The target is a bacterial DUF5808 domain-containing protein, or possibly one domain of it: MRKRCTLRGLARWLVWGLIGAAVYDQLRRPPQERTWTGRIGPIPYDFRPPSLERMRASFWNPEDARLFTPMPWGIGWTVNLAVLGEQLRTALERLRTRVRRAASRG

The starting design is an 80-residue minibinder: SEAEEAIPRFIIRQLALKAAMLKRFIERGEEVEEARELLGIVARYAMLFKEVYRELAGDENPELMEEIERRSEFIRRLAQ

The predicted pose of the binder on its target:
């Protein structure tokens, strides 16, 4: 058994591997077909320069029921604030109910 | 238990990343009014998330609670 504690190194290596794969996926295409967006298996990526328009659309998408949506820059997912807000509001309602029940007993 | 820590940690880190990127737009002078509006929204949701997490699970994971407080404060100061 080899003594190797490389868990953080493996995670960083995987991230760099994903970046490399995404760059390769775009460079292997003709220049006019390079959108600099795509997927590596299930993992989305978008290497275009960040724009406020795409950030607003990604940050607040009430038409998308998913809490985690494709990040508008980089690799992976980000949080949909419209869904997060609904979930936080629901959690507050549950907390208010607990407080009322505790107060009525005590 | 690992999922109970991973999801809240991911959420607060994503809120911090959103805030940092919006601040970059403000510092470059690009669409400052809109970027400040969005940053204010992110900050409001970060504060709300912090309070909800504290009430639901804050005592169960003090290290994560501390990270959530630290990152939410970072976000709030960016939005000032």
């Amino acid at each position: 058994m080899r003594k190797r504690c490389t868990l953080r190194g493996l995670a960083r290596w995987l991230v760099w591997g994903l970046i490399g794969a995404a760059v390769y996926d775009q460079l292997r295409r003709p220049p006019q077909e390079r959108t600099w967006t795509g997927r590596i298996g299930p993992i989305p990526y978008d290497f275009r320069p960040p724009s406020l328009e795409r950030m607003r659309a990604s940050f607040w998408n009430p038409e998308d029921a998913r809490l985690f949506t494709p990040m508008p820059w980089g690799i992976g997912w980000t949080v949909n604030l419209a869904v997060l807000g609904e979930q936080l509001r629901t959690a507050l309602e549950r907390l208010r109910t607990r407080v009322r029940r505790a107060a009525s007993r005590g | 238990s690992e999922a109970e820590e991973a999801i809240p940690r991911f959420i607060i880190r994503q809120l911090a990343l959103k805030a940092a990127m919006l601040k970059r737009f403000i510092e470059r002078g690009e669409e400052v009014e809109e970027a400040r509006e969005l940053l204010g929204i992110v900050a409001r949701y970060a504060m709300l998330f912090k309070e909800v997490y504290r009430e639901l699970a804050g005592d169960e994971n003090p290290e994560l609670m501390e990270e959530i407080e630290r990152r939410s404060e970072f976000i709030r100061r960016l939005a000032q």

The site is largely hydrophobic. The target's helices contribute L52, M55, R56 and F59, along with a stretch from L81 to R96. Its strands supply F68 and W77 to V79, and its loops add P50, S51, W60, M71 and W73. The binder meets this surface with two helices and a connecting loop. All structures and binding outcomes here are computed, and none has been measured.

Each step makes one swap in the binder and compares it with the baseline, the best design so far.

The first step is F25W, in the binder's first helix, and predicted affinity is lower. Tryptophan touches the same target residues as phenylalanine, P50, S51, L52 and M55, but the binder's nearby M21 loses contact with target P50 and W73. The larger ring may fit at its neighbor's expense.

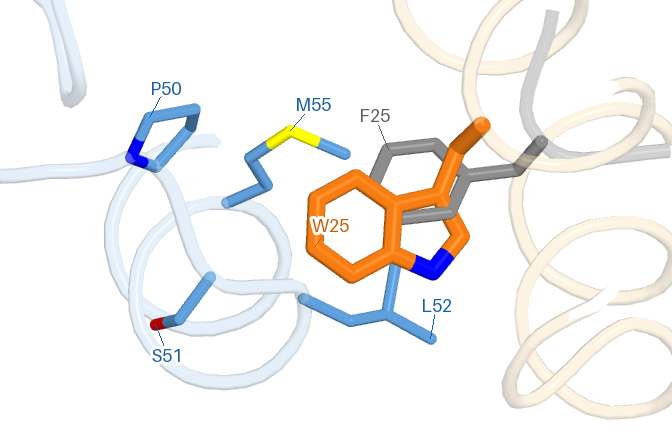
F25W beside target P50, S51, L52 and M55, with the old side chain gray, the new one orange and the target blue. These views use one predicted model apiece and draw its polar contacts as dashes; the text counts only contacts that most of the models share.

E31M, in the binder's loop, is computed to be strongly unfavorable. Glutamate rests against target L52, whereas the methionine variant cannot be placed reliably on the target. A greasy side chain might seem to suit a leucine, but this loop position may need a polar end facing water.

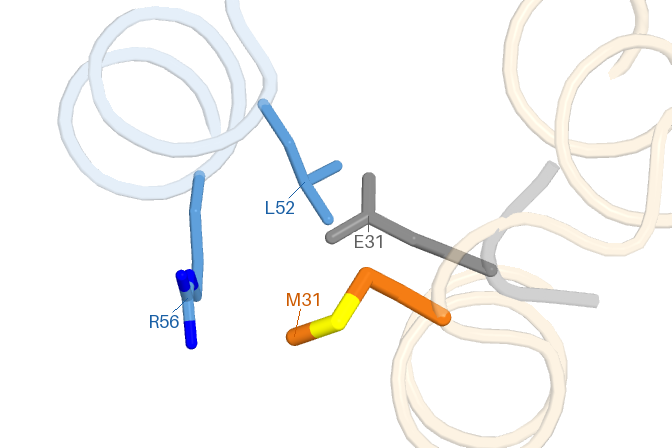
E31M with target L52 and R56.

With L38Y, in the second helix, predicted affinity is lower. Leucine reaches both L52 and R56 of the target, while tyrosine retains only R56. The long, rigid ring probably cannot reproduce the fit between the two leucines.

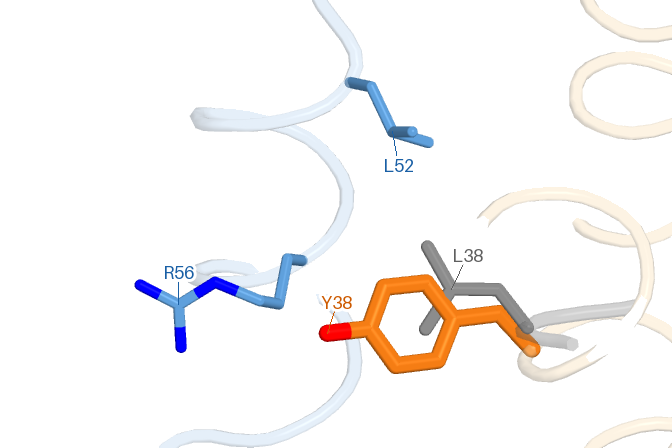
L38Y near target L52 and R56.

Y45F, further along that helix, leaves predicted affinity about the same. Phenylalanine keeps tyrosine's contacts with target W60, L81 and G85 and adds L84. The hydroxyl appears dispensable, but the baseline retains Y45.

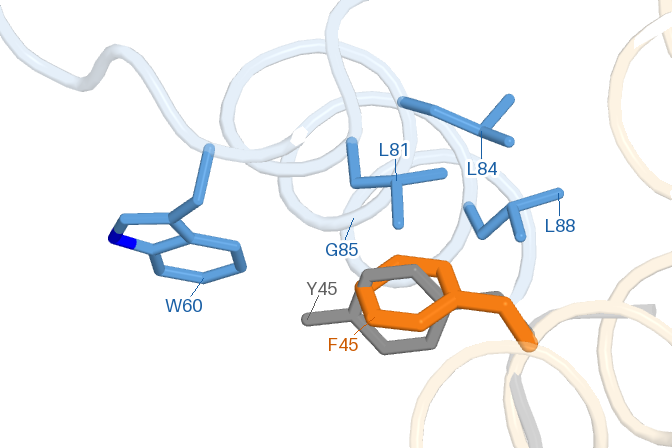
Y45F among target W60, L81, L84, G85 and L88.

For F25M, predicted affinity is much lower. The phenylalanine ring spans target P50, S51, L52 and M55, and no dependable complex emerges with methionine. Since both residues are hydrophobic, the likely difference is the ring's broad, rigid face.

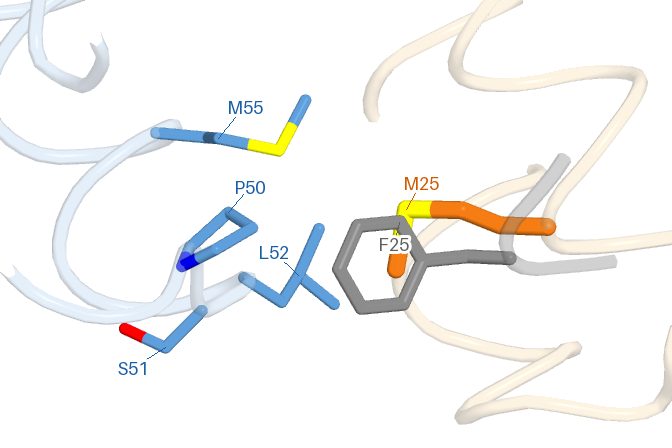
F25M alongside target P50, S51, L52 and M55.

The swap F49L, in the second helix, is computed to be highly unfavorable. Phenylalanine lies against target L88, and with leucine the binding arrangement becomes uncertain. That contact alone hardly explains so large an effect, so the ring may also support the binder's own fold.

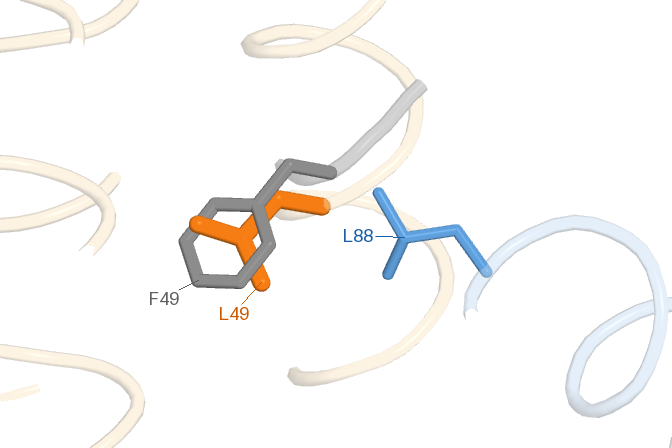
F49L next to target L88.

Q14L, in the first helix, gives a far lower predicted affinity. Glutamine hydrogen-bonds to target T78 and lies along T78 and V79, while the leucine variant has no trustworthy placement. Leucine's side chain cannot hydrogen-bond, which plausibly matters beside a strand with polar groups to satisfy.

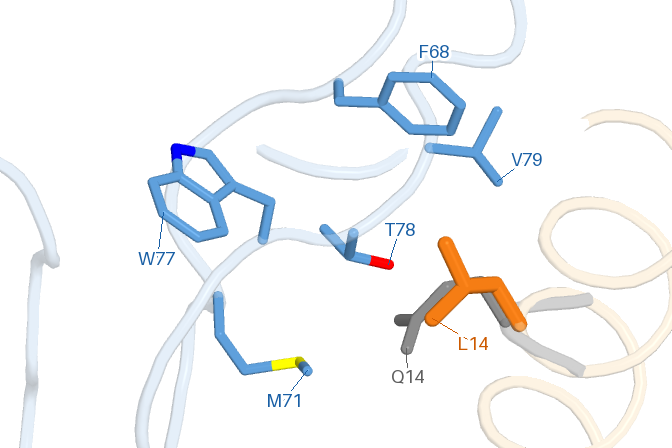
Q14L by target F68, M71, W77, T78 and V79.

With F25I, predicted affinity is much lower. The model offers no reliable complex to replace the one in which the ring covers target P50, S51, L52 and M55. Together, the swaps here suggest that an aromatic face matters and that phenylalanine's size fits better than tryptophan's.

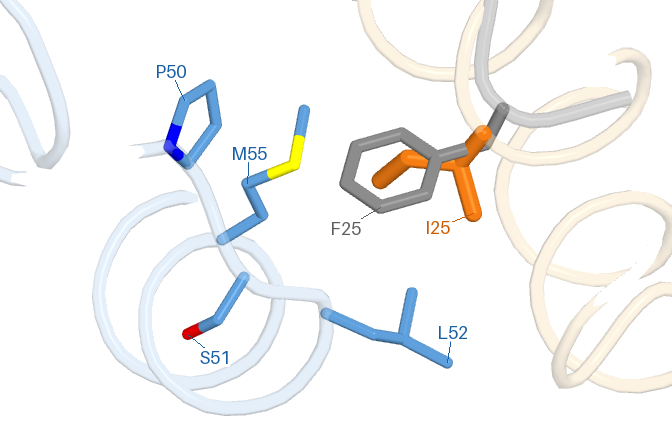
F25I with target P50, S51, L52 and M55.

E34I, early in the second helix, is computed to be very unfavorable. Glutamate touches target L52 and forms a salt bridge with R56, and the isoleucine variant finds no well-defined position. The swap both removes a charge and introduces a branched hydrophobic group, so this step cannot separate those effects.

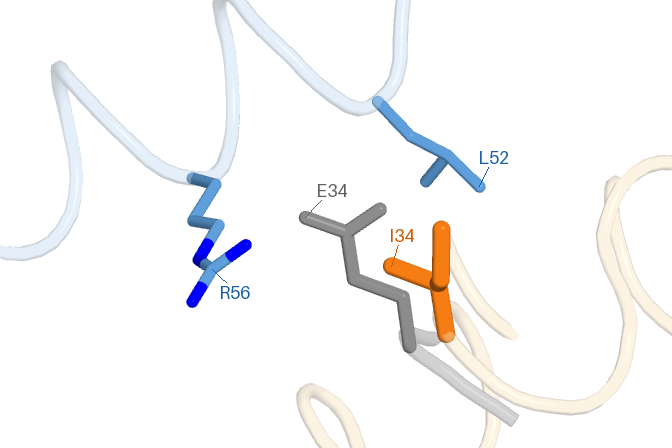
E34I beside target L52 and R56.

For L15I, in the first helix, predicted affinity is higher. Leucine sits against target L84, whereas isoleucine only grazes L81 and L84. Elsewhere, the binder's K18 gains contact with target L81, and its M21 loses target P50. These contacts do not clearly explain the gain, though the shifted branch may let the helix settle differently. L15I joins the baseline.

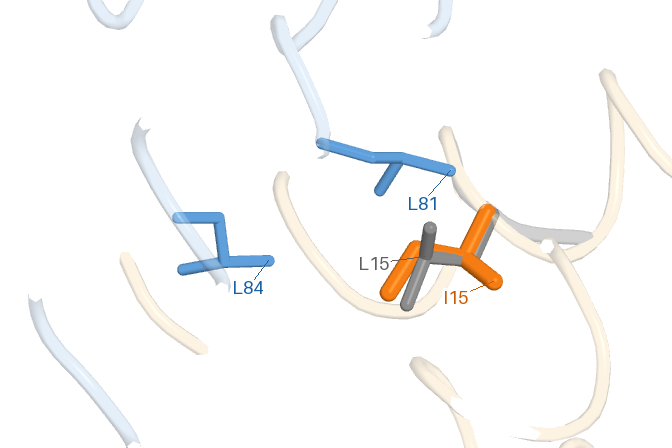
L15I near target L81 and L84.

L22F, also in the first helix, makes predicted affinity far lower. Leucine contacts target M55 in this baseline, and the phenylalanine variant yields no convincing complex. The space may be too tight for a ring.

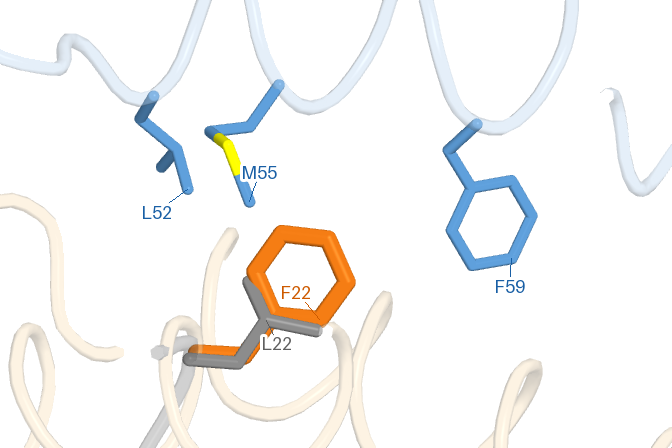
L22F among target L52, M55 and F59.

Y45T is computed to be roughly neutral. In the current baseline, tyrosine hydrogen-bonds to target W60 and R89 and touches W60, L81 and G85. Threonine reaches only L81 and L84. Read with Y45F, this suggests that neither the ring nor those hydrogen bonds are essential. Y45 stays.

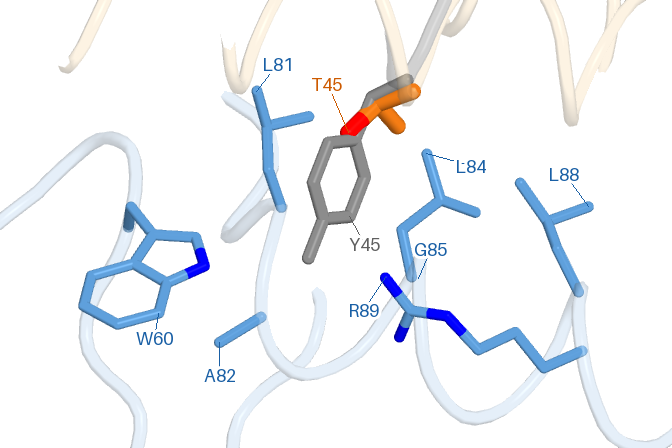
Y45T with target W60, L81, L84, G85 and R89.

The charge reversal K18E, in the first helix, is computed to be favorable. Like lysine, glutamate touches target F59 and hydrogen-bonds to T78 and the backbone of V79, but it gives up the nonpolar contacts with V79 and L81. The binder's Q14 switches its hydrogen bond from target T78 to the backbone of W77, its M21 regains target P50, and its F10 loses target V79.

Lysine donates hydrogen bonds and glutamate accepts them, so the same partner residues can hide different chemistry. A shorter acceptor may suit this strand better, and a negative charge may also suit the arginine-rich target. The baseline now carries L15I and K18E.

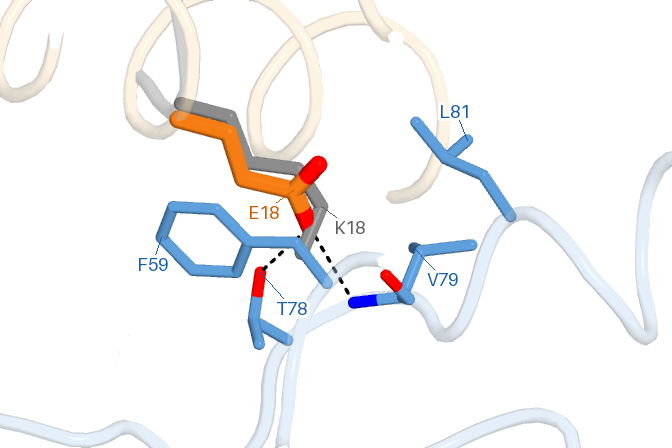
K18E beside target F59, T78, V79 and L81.

E34K makes little difference to predicted affinity. In this baseline, E34 touches target L52 without a salt bridge to R56, and lysine keeps that contact. Charge seems unimportant here in this background, and E34 is retained.

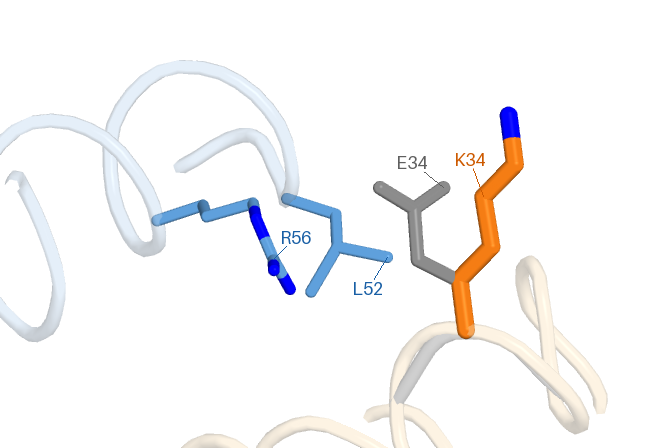
E34K near target L52 and R56.

With L56T, in the binder's second helix, predicted affinity is essentially unchanged. Leucine only brushes target L95, while threonine makes fuller contact with it. This position probably lies at the margin of the interface, where a closer touch adds little. The binder keeps L56.

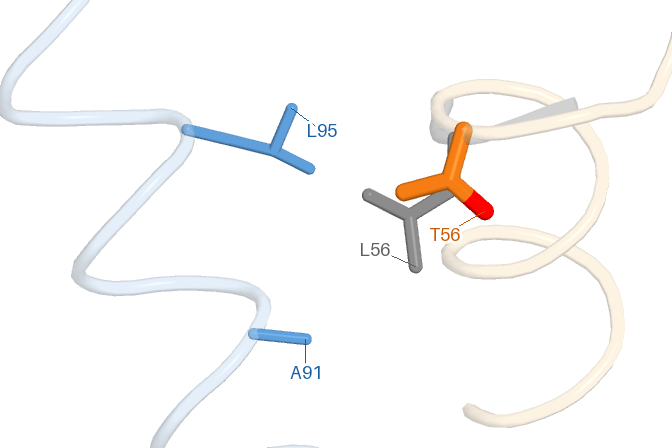
L56T next to target A91 and L95.

E31Q is computed to be about neutral and is not carried forward. Glutamine meets target L52 just as glutamate does. Set beside E31M, this suggests that polarity matters more than charge, although the two swaps are made on different baselines.

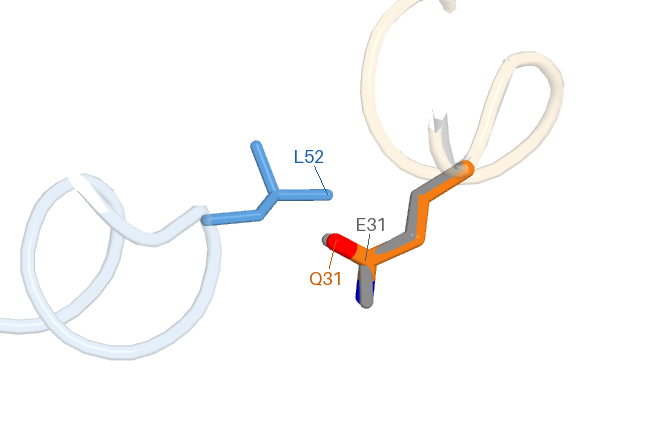
E31Q with target L52.

For E34G, predicted affinity holds about steady. Glutamate's contact with target L52 gives way to a faint approach to L52 and R56. The binder's L38 gains target M55, while its I11 loses F68, its A35 loses L52, and its Y45 loses the hydrogen bond to R89. With both glycine and lysine tolerated, the E34I result may reflect isoleucine's branched, hydrophobic bulk or the earlier baseline, more than a need for glutamate. E34 stays.

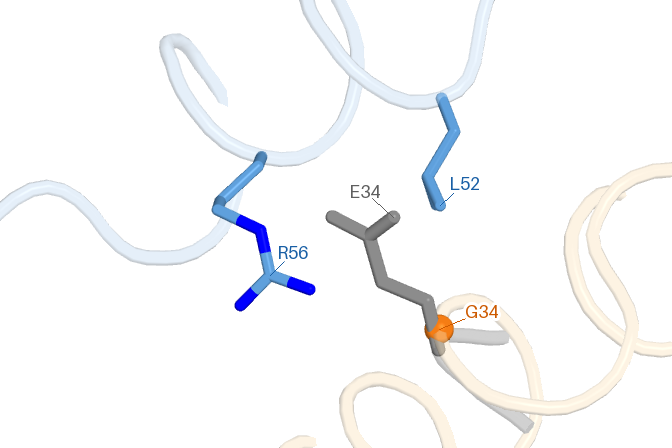
E34G beside target L52 and R56.

The best design overall carries L15I and K18E: SEAEEAIPRFIIRQIALEAAMLKRFIERGEEVEEARELLGIVARYAMLFKEVYRELAGDENPELMEEIERRSEFIRRLAQ

Its predicted affinity is far higher than that of the starting design, and its interface is modelled with confidence.

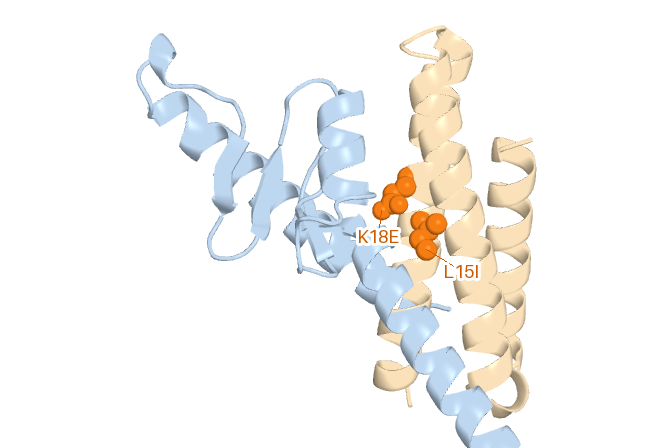
The whole final complex, with the target pale blue, the binder pale orange and the side chains that differ from the start as orange spheres.

The predictions favor a binder that combines closely fitted hydrophobic side chains with hydrogen bonds to the target's strand at W77 to V79. Facing that strand, they prefer glutamine to leucine at binder position 14 and glutamate to lysine at 18. Nearby, isoleucine does better than leucine at 15, beside target L81.

The hydrophobic positions most sensitive to change are the binder's F25 over target P50 to M55, L22 against M55 and F59, L38 by R56, and F49 on L88. The predictions favor keeping phenylalanine at 25 and 49 and leucine at 22 and 38. They argue against smaller aliphatic replacements for those rings, against tryptophan at 25, and against the aromatic replacements tried for those leucines.

Near target L52, the predictions favor a polar residue at binder position 31 and avoiding isoleucine at 34, though neither position appears to need a negative charge in the final background. Binder positions 45 and 56 tolerate the swaps tried, but contacts gained there bring no clear rise in predicted affinity.